A nanobody against a Bacteroidales cofactor biosynthesis domain

The target, a dinitrogenase iron-molybdenum cofactor biosynthesis domain-containing protein from Bacteroidales: MYRIAIASSNGENVDLHFAQAASFLIYEITKDGVDFIDDRPVVLPEKEHVHNEENMDAVIELLNDCVAVFVLKIGMRSSRQLYARGLKSFEVSYPLHHIFRTLVDNLQRGKIKVL

The starting nanobody: QVQLVESGGGLVQAGDSLRLSCAASGRIDSGYATAWFRQAPGKEREFVAAILFLYYVRYYADSVRGRFTISKDNAKNTVNLRMNSLKSEDTAIYYCAAIRGTSFFLVAIASQDDYWGQGTQVTVSS

The site comprised target strand residues Y27, T30 and G33 to I37, helix residues H97, F100 and R101, and loop residues N10 to E12 and D32. Numbering is sequential along each chain, with no antibody scheme. All structures and binding effects here were computed, not measured, and could be mistaken.

At the start, the binder's CDR2 loop lay along a target strand, with Y55 against target H97, V57 against target V34 and F100, and Y59 against target F36. The binder's framework R65 hydrogen-bonded to the backbone of target F36, and its CDR3 residue T102 to target E12. Each mutant of the binder was compared with the incumbent, the best design up to then.

The R58M mutant was predicted to lose much of its affinity. The arginine had hydrogen-bonded to target T30, rested on G33 and formed a salt bridge with D35, while its backbone paired with target V34 and F36. With methionine, no reliable binding pose emerged. Methionine is long and flexible but uncharged, so backbone pairing apparently needed the support of arginine's polar tip.

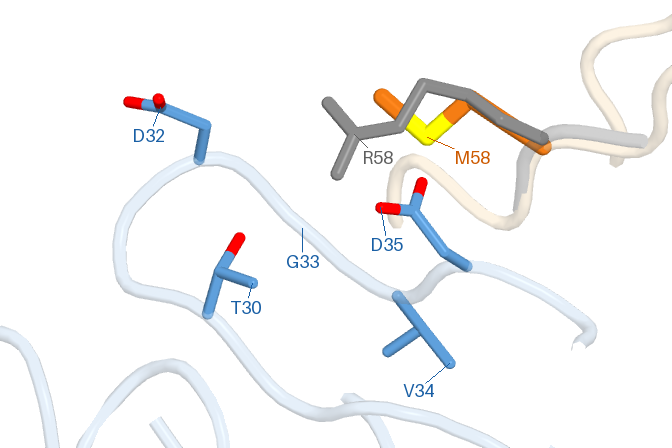
R58M near target T30 and D32 to D35, with the old side chain gray, the new one orange and target residues blue. The close-ups each come from a single predicted structure, whose polar contacts are dashed; only those that persist from model to model count as bonds in the text.

The mutant carrying Y55H, Y56F, R58S and Y59V was modelled as binding far less tightly than the incumbent. It could not be placed with confidence. Binder Y56 had only grazed target V34, but the other changes shrank side chains touching target H97, D35 and F36. Losing R58 was a plausible cause, though not an isolated one.

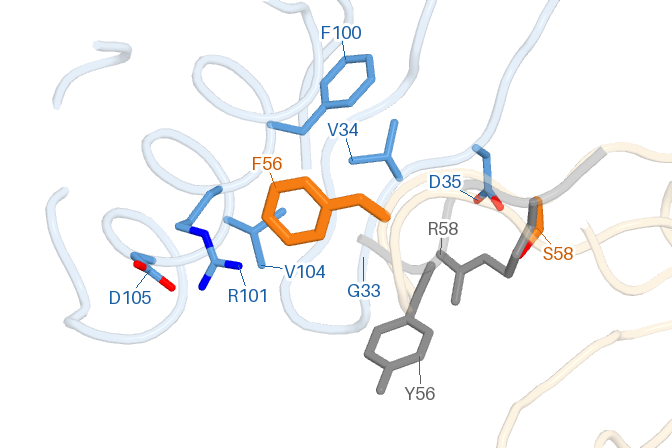
R58S and Y56F, laid onto the earlier pose, near target G33 to D35, F100 and R101.

Versus the incumbent, Y56N with V107I was predicted to bind much worse. No dependable pose was found. The tyrosine had scarcely met the target, and V107 in CDR3 had no steady contact, so the contacts did not explain this result.

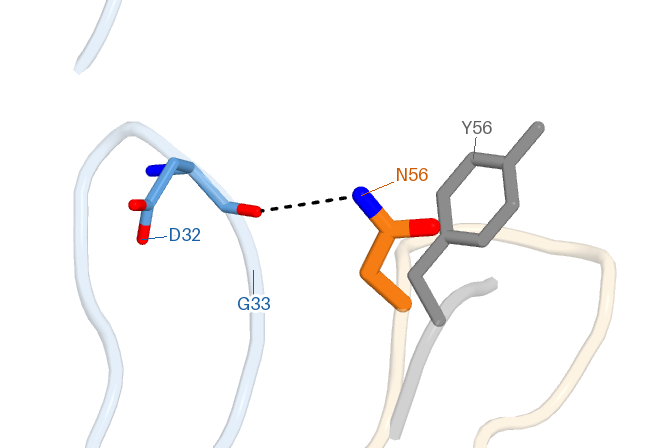
Y56N beside target D32 and G33.

For the mutant with L54M, R58A, Y59S and S103G, computed binding was far weaker. Its placement was uncertain. Binder L54 had merely brushed target H97 and R101, and S103 target N10 and E12. The likelier costs were the loss of the charge facing target D35 and the ring against target F36.

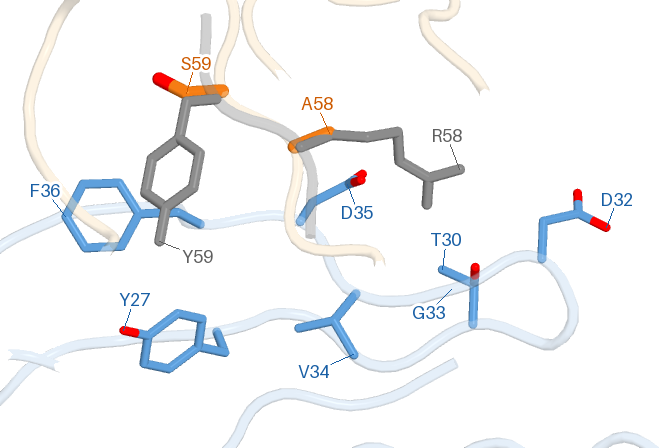
R58A and Y59S near target Y27, T30 and D32 to F36.

Under Y55R, R58P, Y59I and S103N, predicted affinity fell steeply. Again there was no credible pose. Proline lacks both arginine's charge and the backbone NH used in strand pairing, while the tyrosines against target H97 and F36 were also gone. Any of these could have contributed.

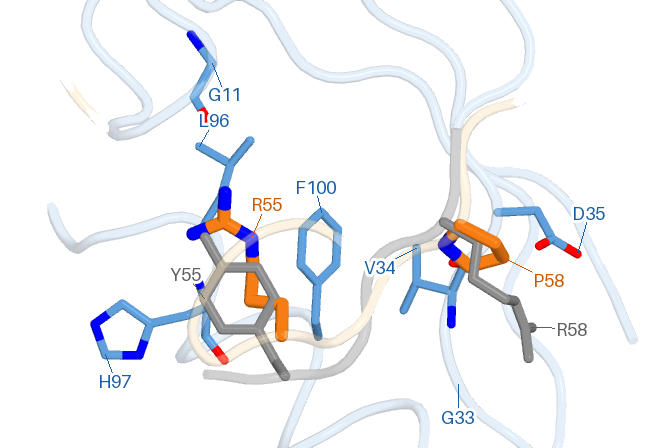
R58P and Y55R, laid onto the earlier pose, near target G33 to D35, H97 and F100.

Once S30D, L52V, Y55A and G101S were introduced, the modelled interaction strengthened, and this mutant became the incumbent. Where the tyrosine had leaned on target H97, the alanine sat against target F100; the other mutated positions had no steady contact before or after. Binder L54 now packed on target H97, the backbone of binder Y56 paired with target V34, and R58 also engaged target D32. A smaller residue at 55 may have let CDR2 settle closer, but that mutation was never tested alone.

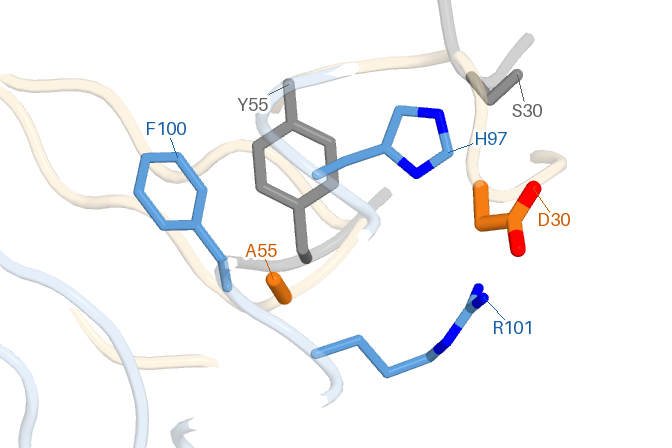
Y55A and S30D, with target H97, F100 and R101.

The Y56K and R58L mutant was expected to shed much of its affinity. It gave no convincing pose. Leucine could not replace arginine's salt bridges with target D32 and D35, and a lysine at the strand-pairing position 56 evidently did not compensate.

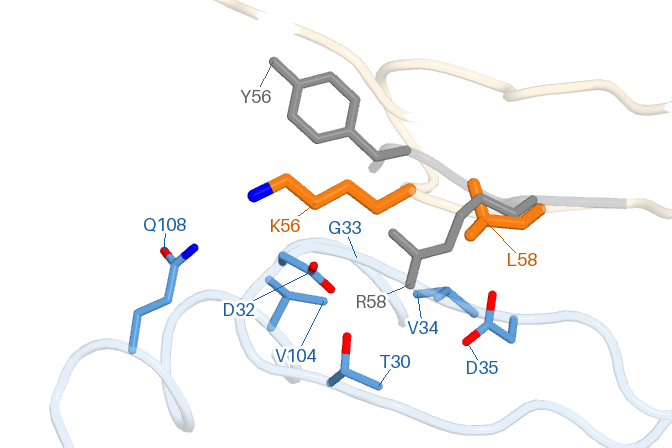
R58L and Y56K, laid onto the earlier pose, near target T30 and D32 to D35.

The L54I mutant was computed to bind more tightly, and it replaced the incumbent. Both side chains packed on target H97, and hydrogen bonds from binder R58 to target T30 and from binder T102 to target E12 actually disappeared. The contacts therefore did not account for the gain. Isoleucine branches nearer the backbone and may have suited the loop's shape.

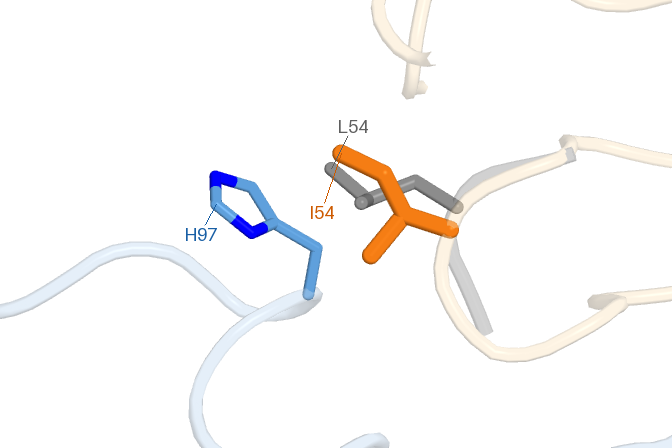
L54I beside target H97.

Against this incumbent, I54S was predicted to bind far worse. Serine lost steady contact with target H97, and binder Y59 lost a hydrogen bond it had been making to target Y27. New packing of binder F105 on target F36 did not make up the difference. Position 54 seemed to need enough nonpolar bulk to reach the histidine ring.

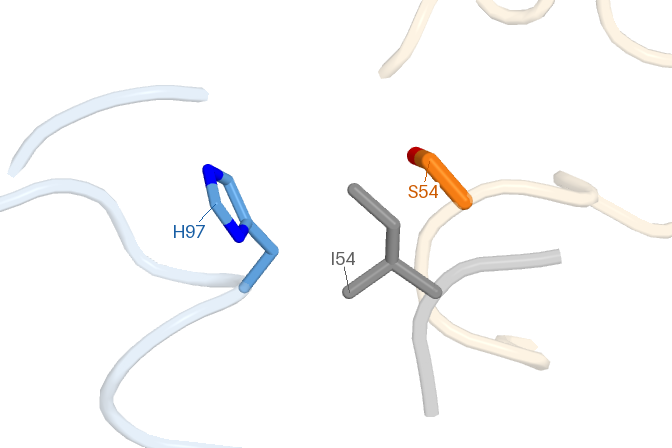
I54S beside target H97.

For the mutant with A55G, R58L, Y59W and F105P, the modelled interface was much weaker. No trustworthy pose remained. The mutations removed the methyl against target F100, the charge facing D32 and D35, the hydroxyl bonded to Y27 and the ring resting on N10, too much at once to apportion blame.

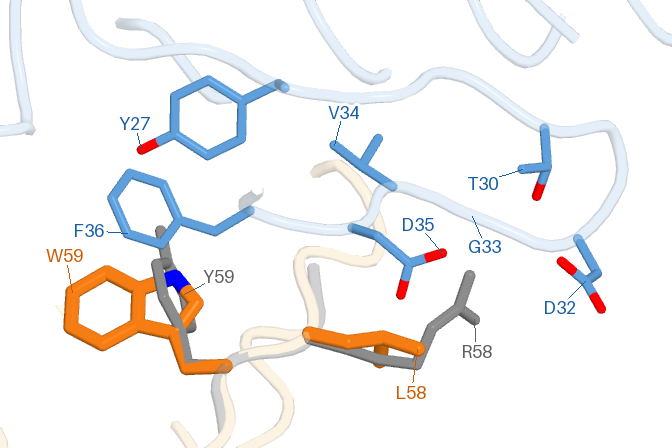
R58L and Y59W, laid onto the earlier pose, near target Y27, T30 and D32 to F36.

Under I54V and R58E, computed affinity dropped sharply. The binder could not be positioned reliably. Valine offered less bulk to target H97, and glutamate put a negative charge where arginine had met target D32 and D35, probably turning attraction into repulsion.

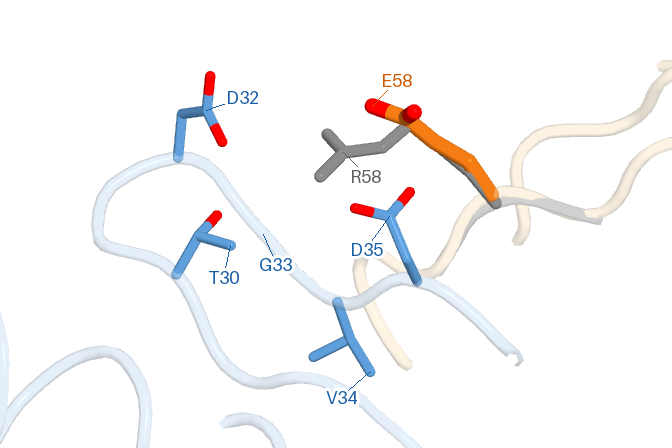
R58E, laid onto the earlier pose, near target T30 and D32 to D35.

With Y56R, Y59A and S103T introduced, the predicted interaction weakened greatly. The pose shifted. The new arginine kept the backbone pairing with target V34 and gained a salt bridge to target D105. Alanine still touched target F36 but lost Y27, and threonine met target N10 instead of G11 and E12. Binder I54 left target H97, and A55 moved there from target F100. The added salt bridge apparently could not pay for the disturbed packing.

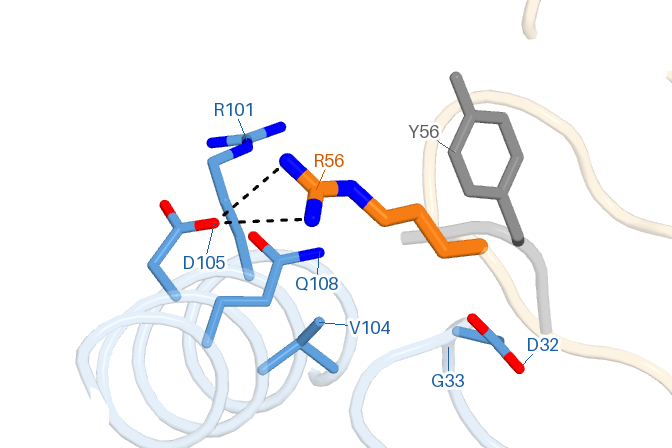
Y56R with target D32, G33, R101 and D105.

The Y59R and S103T mutant was predicted to suffer a large loss of affinity. Arginine still lay against target F36 but lost tyrosine's packing and hydrogen bond with target Y27. Threonine made no steady contact, and binder A55 left target F100, although R58 regained target T30. This mutant and the previous one suggested that touching F36 was not enough at position 59, but both also carried S103T.

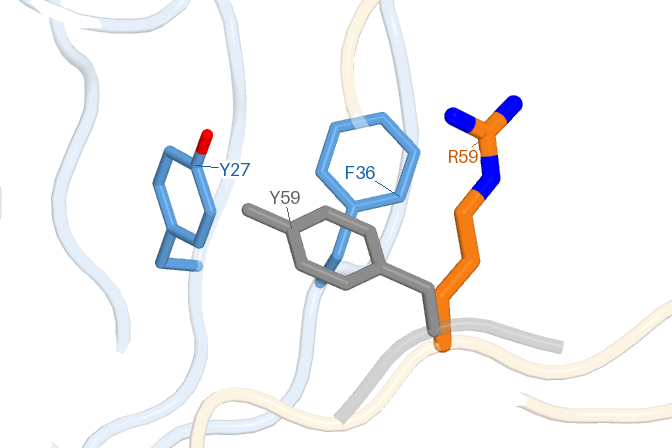
Y59R with target Y27 and F36.

The mutant with Y56N and F104P was modelled as a tighter binder and became the incumbent. Asparagine preserved the pairing with target V34 and added a hydrogen bond to the backbone of target D32, a job suited to its short amide. Proline packed on target G11, where phenylalanine had made no steady contact. Either could have helped. Y56N had fared badly earlier, with a different partner and background, so its value may have depended on context.

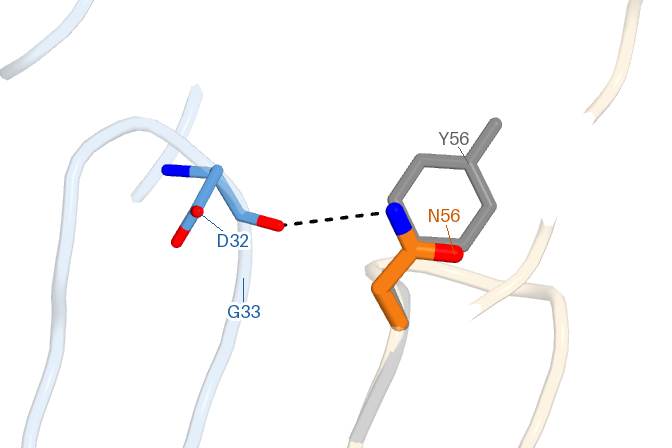
Y56N near target D32 and G33.

Versus the incumbent, R58K, Y59W, S103K and F105Y together were predicted to bind far worse. No pose was well supported. Lysine kept the charge facing target D32 and D35 but lacked arginine's flat, forked hydrogen-bonding group. Tryptophan changed the ring against target Y27 and F36, and the CDR3 mutations altered residues touching target N10 to E12, so lysine itself was not cleanly tested.

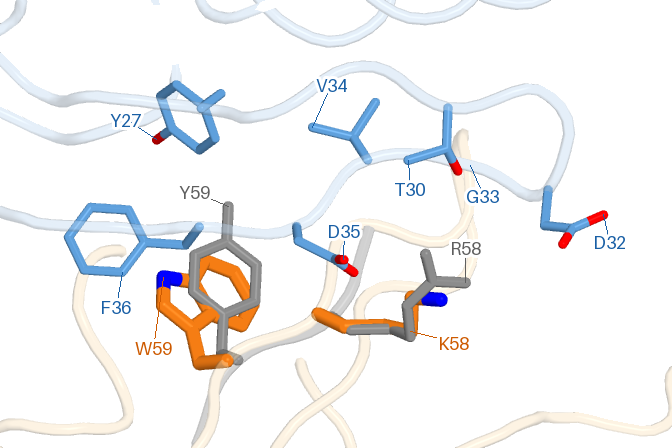
R58K and Y59W near target Y27, T30 and D32 to F36.

For the mutant with I54V, A55Y, V57E and Y59F, computed binding was much poorer. The pose was unresolved. Glutamate brought a charge to where valine had nestled among target Y27, V34 and F100, a likely penalty. Bulk also shrank at 54 and returned at 55, and phenylalanine lacked the hydroxyl that had bonded to target Y27.

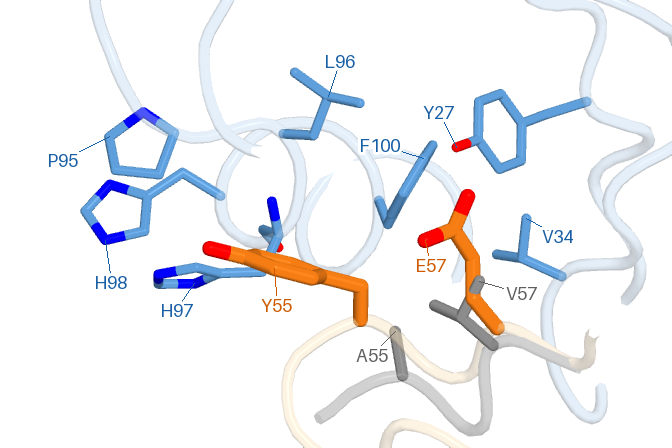
A55Y and V57E, laid onto the earlier pose, near target Y27, V34, H97 and F100.

Under V107I, I109S and Q112K, predicted affinity rose, and the mutations were kept. None of these CDR3 positions touched the target steadily before or after, and binder F105 lost its packing on target G11. The contacts offered no explanation, though an indirect effect on the loop's shape was possible.

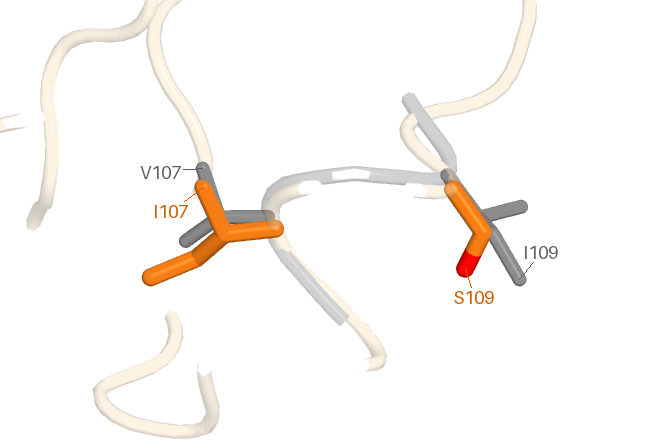
V107I and I109S, with no target residue close enough to be drawn.

That mutant was the best overall, with a confidently modelled interface and far better predicted binding than the start. It carried S30D, L52V, L54I, Y55A, Y56N, G101S, F104P, V107I, I109S and Q112K.

Its sequence: QVQLVESGGGLVQAGDSLRLSCAASGRIDDGYATAWFRQAPGKEREFVAAIVFIANVRYYADSVRGRFTISKDNAKNTVNLRMNSLKSEDTAIYYCAAIRSTSPFLIASASKDDYWGQGTQVTVSS

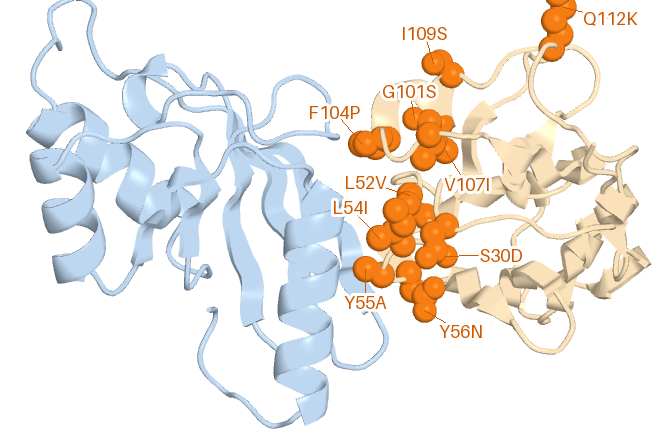
The final complex, with the target pale blue, the binder pale orange and side chains that differ from the start as orange spheres.

The predictions favored a binder whose CDR2 paired backbone to backbone with target V34 and F36, with R58 meeting target D32 and D35. Every mutant lacking that arginine fared far worse, though only methionine was tested alone. Isoleucine was favored at 54, against target H97. The best design also had a small A55 on target F100, a polar N56 at the backbone of target D32, a nonpolar V57 among target Y27, V34 and F100, and Y59 offering a ring and a hydroxyl to target Y27. Framework R65 bonded to the backbone of target F36, while CDR3 residues T102, S103, P104 and F105 covered target N10 to E12. The predictions argued most clearly against replacing R58 or putting a small polar residue at 54 and, on the evidence of combined mutations only, against replacing Y59 or putting a charge at 57.